# Designing a minibinder for a TusA family sulfurtransferase

The target is a sulfurtransferase TusA family protein from an Actinomycetes bacterium.

Target sequence: MDTQVATQVDARGLVCPMPTIRLGQAIRKVEIGELVEVWTDDPGSKENMAAWCKNTGHELVANSADETTFKYTVRRKR

Starting binder sequence: QSRREMREEILRDMAELIKYYEKMSPKEAAADKRKGKRSKRLGKVAKKYGVSEDDIIDNYDIIKAMQ

A model of the two together, with the target as the first chain:
């Protein structure tokens, strides 16, 4: 309850590197400690999201998927 | 436009940027203040994709791996 997603980013239909770019744009608009949820439709996006968080110092706190959509929850750390 | 076509177009646009930056680390490229040439090349890519220089730097390893 207390860790609500501050914003959601629909990156479905986009190809590498656009989903992580969109994530970075959204991260700058939320407060430190807040969460951004990104939606993609490319199975390879999990590796890219993990690499992006490692390279930028943000935290990949959760991921989930349904039939067509991958969702990544990232916490702004800095 | 198909997903494959989008990927090929992005790779073409990014190949020019990657070649330009291959002699520099991403941090050195961000610090390079030769605005004329670098800003113009980044400006074209930024306008086309709605991105900034910082967006590209934060994603350099991912972009380089696309090849």
């Amino acid at each position: 309850m207390d860790t609500q997603v501050a914003t959601q980013v629909d990156a479905r239909g986009l190809v590498c590197p656009m989903p992580t770019i969109r994530l970075g744009q959204a991260i700058r608009k939320v407060e430190i400690g807040e969460l951004v949820e990104v939606w993609t439709d490319d199975p390879g996006s999990k590796e890219n999201m993990a690499a992006w968080c490692k390279n930028t110092g943000h935290e990949l706190v959760a991921n989930s998927a349904d039939e067509t959509t991958f969702k990544y929850t990232v916490r702004r750390k800095r | 436009q198909s997903r494959r076509e989008m990927r090929e177009e992005i790779l073409r646009d990014m190949a020019e940027l990657i070649k330009y930056y291959e002699k520099m680390s991403p941090k050195e490229a961000a610090a390079d203040k030769r605005k004329g040439k670098r800003s113009k090349r980044l400006g074209k890519v930024a306008k086309k994709y709605g991105v900034s220089e910082d967006d590209i730097i934060d994603n350099y390893d991912i972009i380089k791996a696309m090849q």

All structures and binding outcomes here are computed predictions, not measurements.

## Helix 4 and the preceding loop

Problem 1. Do the binder mutations E16D and I62E make association with the target less stable?

Solution. Yes, predicted association becomes far less stable, and no reliable pose emerges. Binder Ile62, in helix 4, originally rests against target Thr20, Asn48 and Trp52, whereas binder Glu16, in helix 1, makes no lasting contact. Burying a charge at position 62 is the likelier cause. The starting design remains the template, the best design so far, on which each round builds.

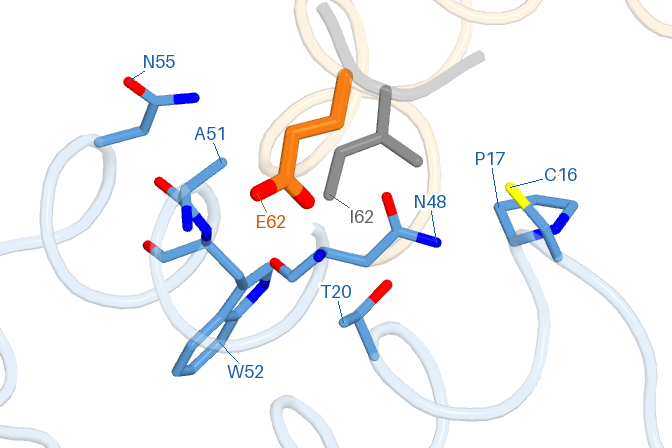
I62E is laid onto the earlier pose near target Thr20, Asn48 and Trp52, with the old side chain gray, the new orange and target residues blue. Throughout, dashed lines are the polar contacts of just the one model drawn; the description keeps to bonds found in a majority of the models.

Problem 2. Does the G43A, D61E variant outperform the template in binding?

Solution. It does, by a wide predicted margin, and becomes the template. Binder Asp61 only grazes target Asn55, while the longer Glu61 settles against it. Binder position 43 stays off the interface, but alanine may steady helix 3. Either mutation could be responsible.

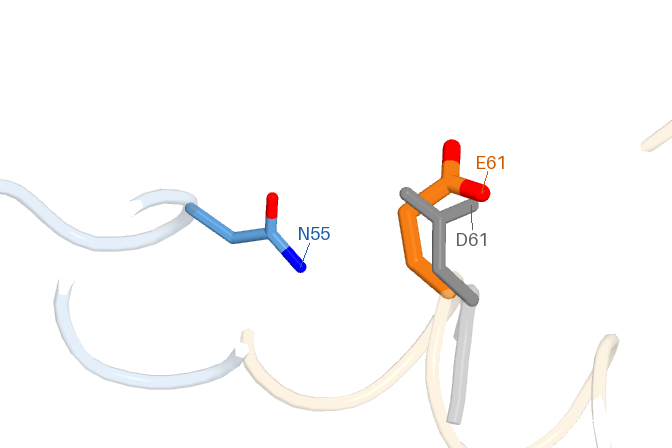
D61E is shown beside target Asn55.

Problem 3. Is the K33P, V51I variant worse at binding than the template?

Solution. No, it is predicted to be better, and both loop mutations are kept. Binder Ile51 meets target Ile21 as valine did, and its extra carbon may fill the space better. Binder position 33 has no steady contact either way. Elsewhere, binder Ile10 gains target Met18, while binder Met6 leaves target Val15.

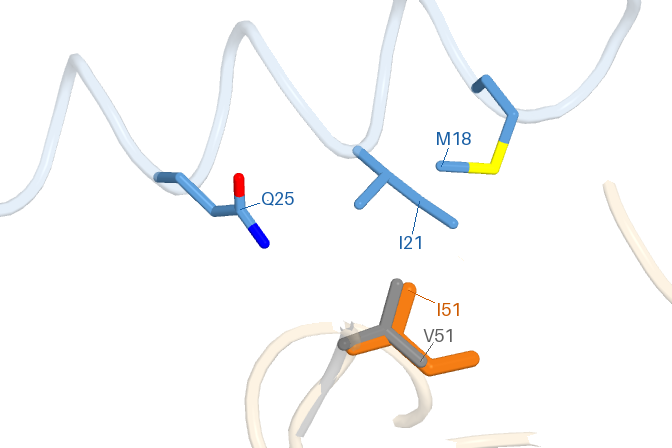
V51I is shown with target Met18, Ile21 and Gln25.

## The binder's two ends

Problem 4. What binding outcome is expected from R3I with M66L?

Solution. Binding is likely to be greatly impaired. Binder Arg3, in helix 1, lies against target Val15 and forms a salt bridge with target Asp41; isoleucine does neither. At the end of helix 4, binder Met66 covers target Cys16 and Pro17, but leucine reaches only the cysteine. The pose shifts, perhaps because both ends loosen.

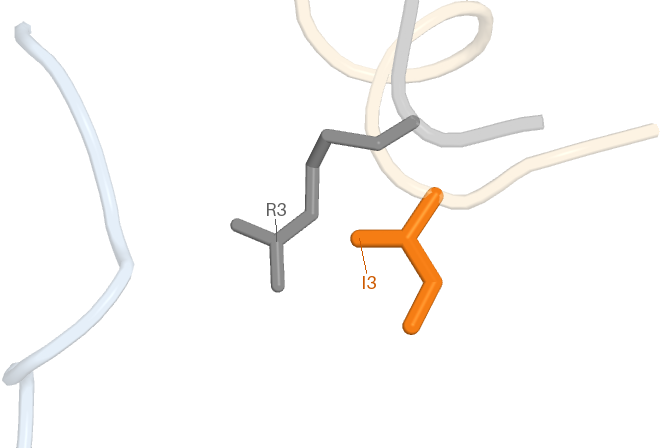
R3I is shown with the old binder laid onto the new pose.

Problem 5. Do S52R and M66Y destabilize the association?

Solution. Yes, the modelled association is far less stable. Binder loop residue Ser52 only brushes target Arg28, whereas arginine presses a like charge against it, probably causing repulsion. Binder Tyr66 keeps target Cys16 but loses Pro17, so a rigid ring may fit less well than flexible methionine.

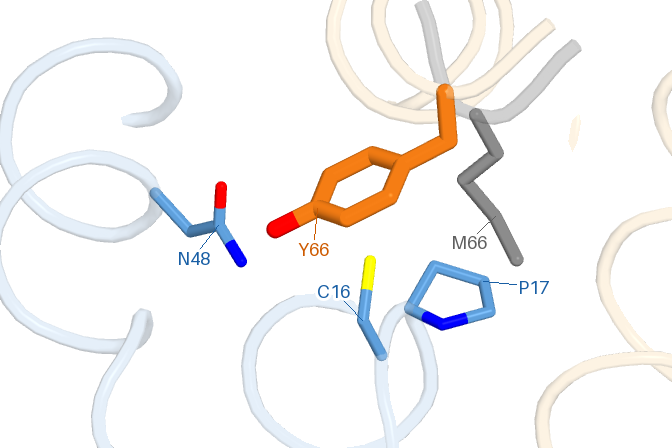
M66Y is shown with target Cys16, Pro17 and Asn48.

## Around target Trp52 and Arg28

Problem 6. Is it correct to say that the N59H, I62Q variant outperforms the template?

Solution. No, it is predicted to underperform badly, with no dependable pose. In the template, binder Asn59 hydrogen-bonds to target Thr20 and Trp52, both also touched by binder Ile62. Histidine may not reproduce those bonds, and glutamine, like glutamate earlier, puts a polar group where a hydrophobic one seems preferred.

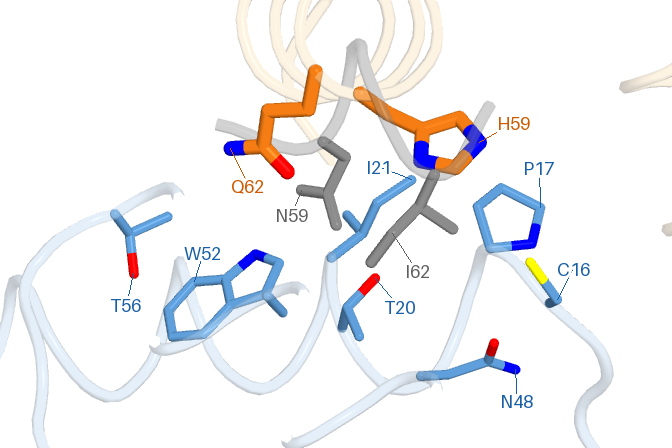
N59H and I62Q are shown with target Thr20, Ile21, Asn48 and Trp52.

Problem 7. Is the G50Q, D58L variant a worse binder than the template?

Solution. Yes, it is computed to be much worse. Binder Asp58, in helix 4, pairs with target Arg28 and leans on target Thr56; uncharged leucine hardly reaches either. The backbone hydrogen bond from binder loop residue Gly50 to target Gln25 also disappears. Both polar losses plausibly matter.

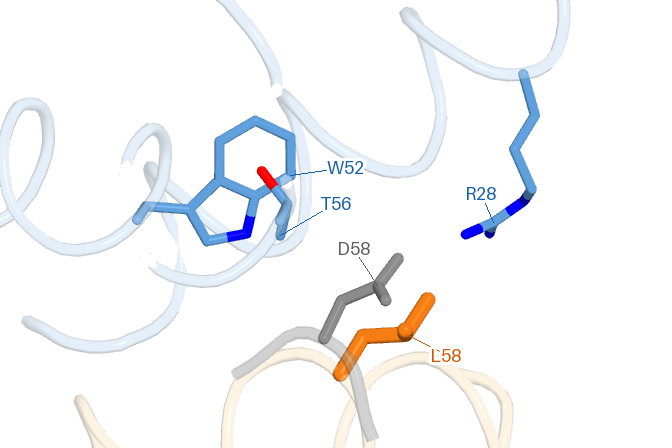
D58L is shown with target Arg28, Trp52 and Thr56.

Problem 8. How should D55L with M66A compare with the template?

Solution. Binding is likely to be much weaker. Binder Asp55, in helix 4, hydrogen-bonds to target Gln25 and forms a salt bridge with target Arg28. Leucine nestles against target Ile21, Gly24, Gln25 and Arg28 but can make neither bond. Binder Ala66 scarcely reaches target Cys16, so both mutations may contribute.

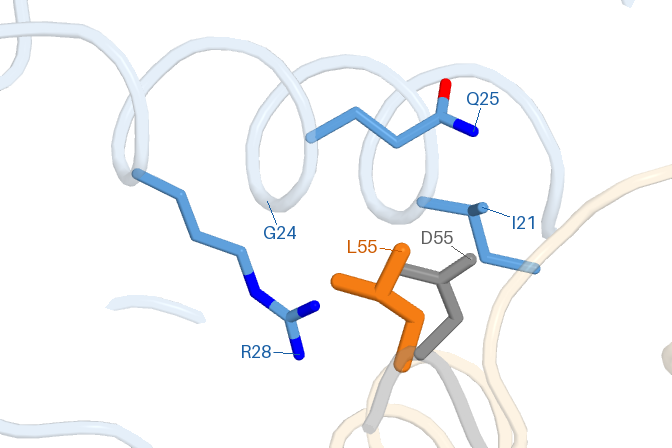
D55L is shown with target Ile21, Gly24, Gln25 and Arg28.

## Helix 1 and the polar side of helix 4

Problem 9. Do A15G and D32G make the association less stable?

Solution. Yes, predicted stability falls. Neither binder position, 15 in helix 1 or 32 in a loop, holds the target before or after. Yet binder Met14, Tyr49 and Gly50 lose target Pro17, Met18 and Gln25, respectively. Glycine's flexibility may loosen the fold that positions them.

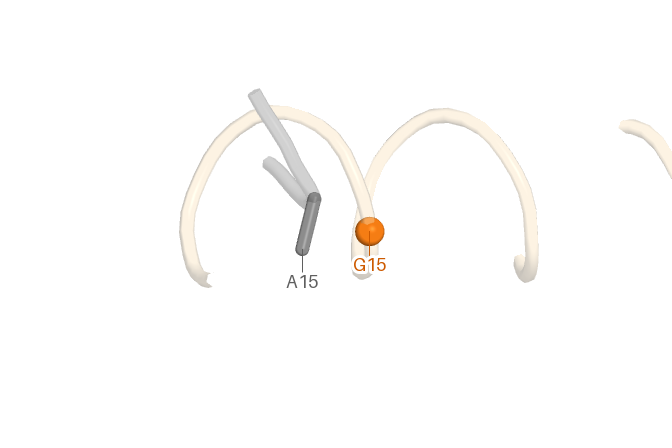
A15G is shown with no target residue close enough to draw.

Problem 10. Does the D55L, E61Y variant outperform the template?

Solution. No, its predicted binding is far poorer, and its pose is uncertain. Leucine again cannot supply binder Asp55's bonds to target Gln25 and Arg28. A bulky tyrosine also replaces binder Glu61 beside target Asn55, though its share cannot be separated.

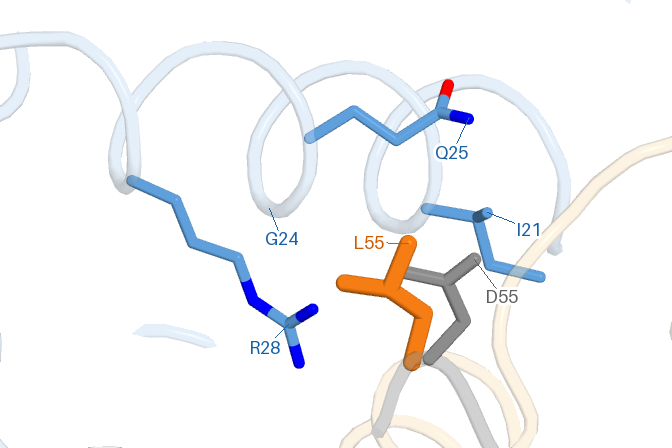
D55L is shown among target Ile21, Gly24, Gln25 and Arg28.

Problem 11. Is the R3V, M66G variant worse at binding than the template?

Solution. Yes, the prediction is far worse. Binder Val3 gives up arginine's hold on target Val15 and Asp41, and binder Gly66 has no side chain to cover target Cys16 and Pro17. As in round 4, both ends appear to need reach.

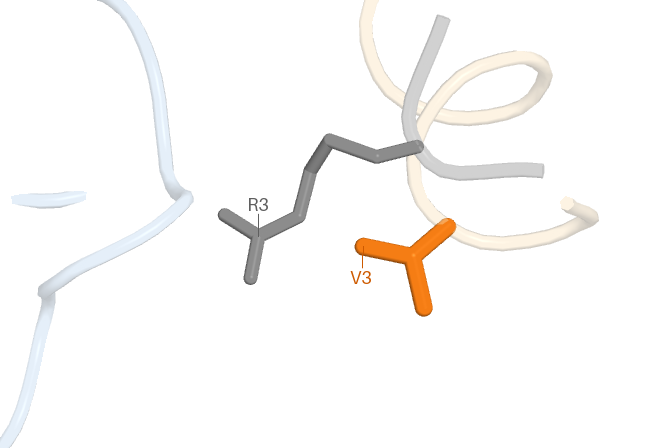
R3V is shown with the old binder laid onto the new pose.

Problem 12. What is the expected outcome of M14W with Y49Q?

Solution. Binding is likely to suffer greatly. Binder Met14, in helix 1, rests on target Pro17, which tryptophan only skims despite its size. Binder Tyr49, in helix 3, lies against target Met18, a contact glutamine loses. Both hydrophobic contacts probably depend on a matching shape.

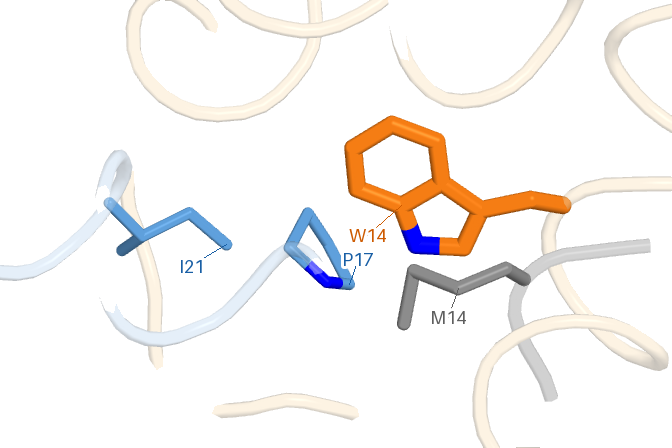
M14W is shown with target Pro17 and Ile21.

Problem 13. Do R7K and E61D destabilize the association?

Solution. Yes, the computed association is less stable. Binder Lys7, in helix 1, meets target Val15 more fully than arginine did, and binder Asp61 hydrogen-bonds to target Asn55 where glutamate rested against it. These contacts do not explain the decline, although round 2 also points toward glutamate.

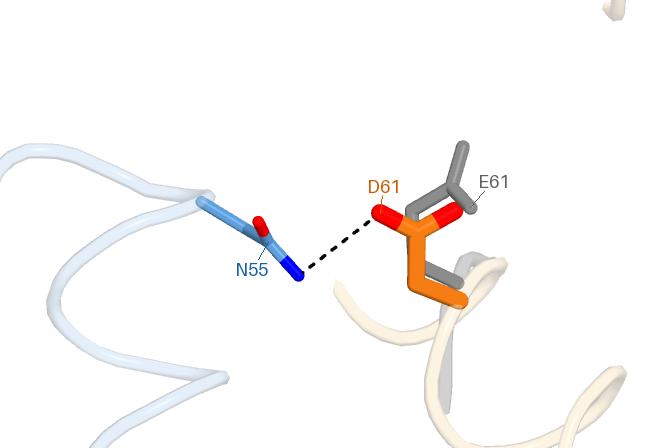
E61D is shown beside target Asn55.

Problem 14. Is it correct that the R7H, D55E variant outperforms the template?

Solution. No, it is predicted to fall far short. Binder Glu55 keeps target Ile21 and the hydrogen bond to target Gln25, but loses the salt bridge with target Arg28, suggesting that length matters as well as charge. Binder His7 only grazes target Val15 and Cys16, while binder Ile10 and Met14 slip off target Pro17.

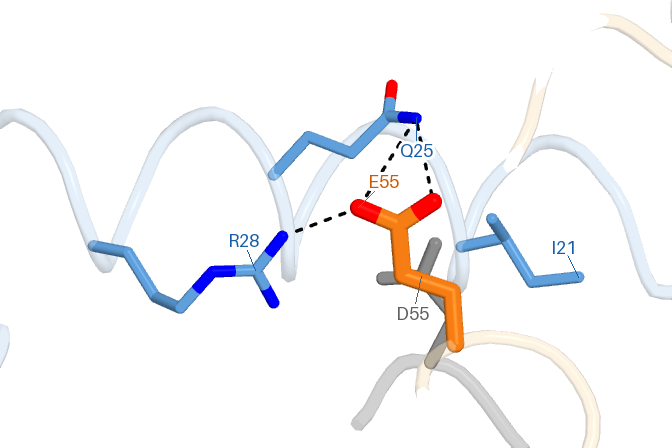
D55E is shown with target Ile21, Gln25 and Arg28.

## From target Val15 to Ile21

Problem 15. Is the I10V, L42A variant worse at binding than the template?

Solution. No, it is predicted to be better and becomes the template. Binder Ile10 touches target Val15, Pro17 and Met18; valine keeps only the first. However, binder Met6 and Arg7 now settle onto target Val15, so the smaller residue may let helix 1 seat better. Binder position 42, in helix 3, stays off the interface but could contribute indirectly.

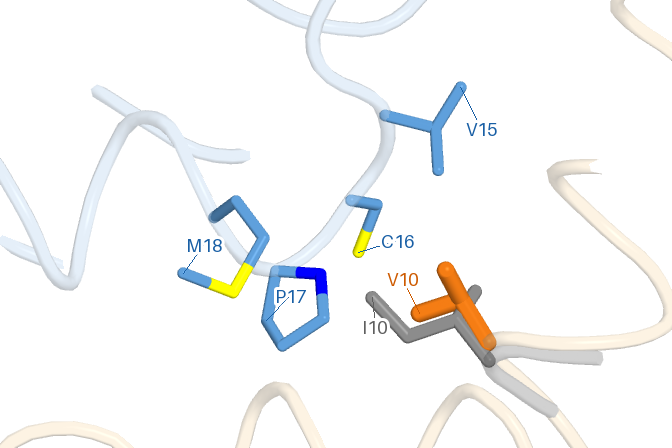
I10V is shown with target Val15, Cys16, Pro17 and Met18.

Problem 16. What outcome is expected from V10Y with M66K?

Solution. Binding is likely to be severely impaired. Binder Tyr10 spreads over target Leu14, Val15 and Met18 and hydrogen-bonds to the target backbone. Its bulk may displace helix 1, since binder Arg3 and Met6 leave target Val15 and the salt bridge to target Asp41 breaks. Binder Lys66 also loses target Pro17.

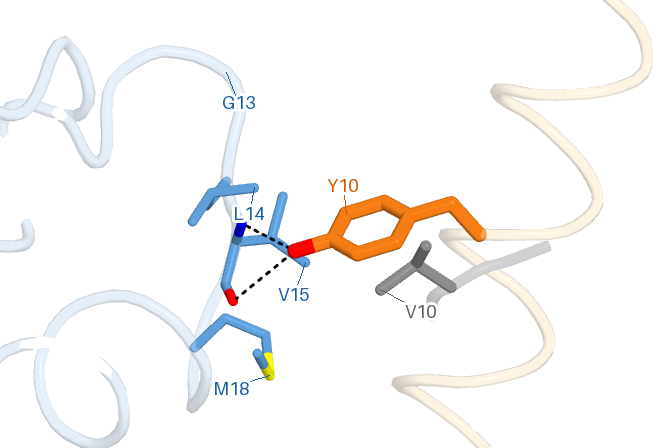
V10Y is shown near target Leu14, Val15 and Met18, with the old binder laid onto the new pose.

Problem 17. Do G50Y and N59M make the association less stable?

Solution. Yes, predicted stability drops sharply. Binder Met59 still touches target Ile21 but lacks asparagine's hydrogen bonds to target Thr20 and Trp52. Binder Tyr50 preserves the backbone bond to target Gln25, making N59M the likelier cause.

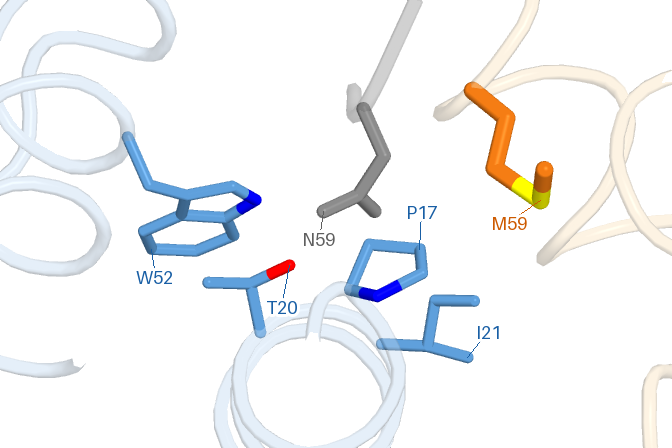
N59M is shown with target Pro17, Thr20, Ile21 and Trp52.

## The whole interface

The best design comes from round 15. It carries I10V, K33P, L42A, G43A, V51I and D61E and is predicted to bind far better than the start.

Final sequence: QSRREMREEVLRDMAELIKYYEKMSPKEAAADPRKGKRSKRAAKVAKKYGISEDDIIDNYEIIKAMQ

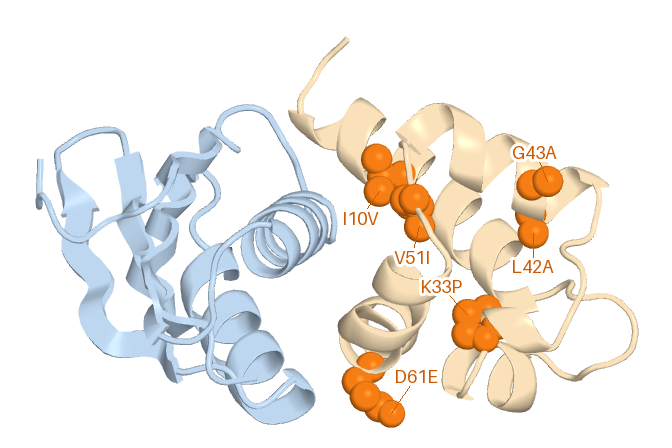
The final complex shows the target in pale blue and the binder in pale orange, with side chains that differ from the start as orange spheres.

Because mutations come in pairs, preferences at single positions are inferences. Along the target's stretch from Val15 to Ile21, the predictions favor closely fitting hydrophobic binder residues: a small Val10, flexible Met14 and Met66, aromatic Tyr49 and branched Ile51. At target Thr20 and Trp52, they favor the binder's hydrogen-bonding Asn59 beside nonpolar Ile62.

They also favor binder Asp55 and Asp58 facing target Arg28, binder Gly50 at target Gln25, binder Glu61 against target Asn55, and binder Arg3 and Arg7 opposite target Asp41 and Asp42. In the binder, they disfavor polar residues at 62, large rings at 10 or 14, replacing Asp55 or Met66, added glycines, and positive charge facing target Arg28.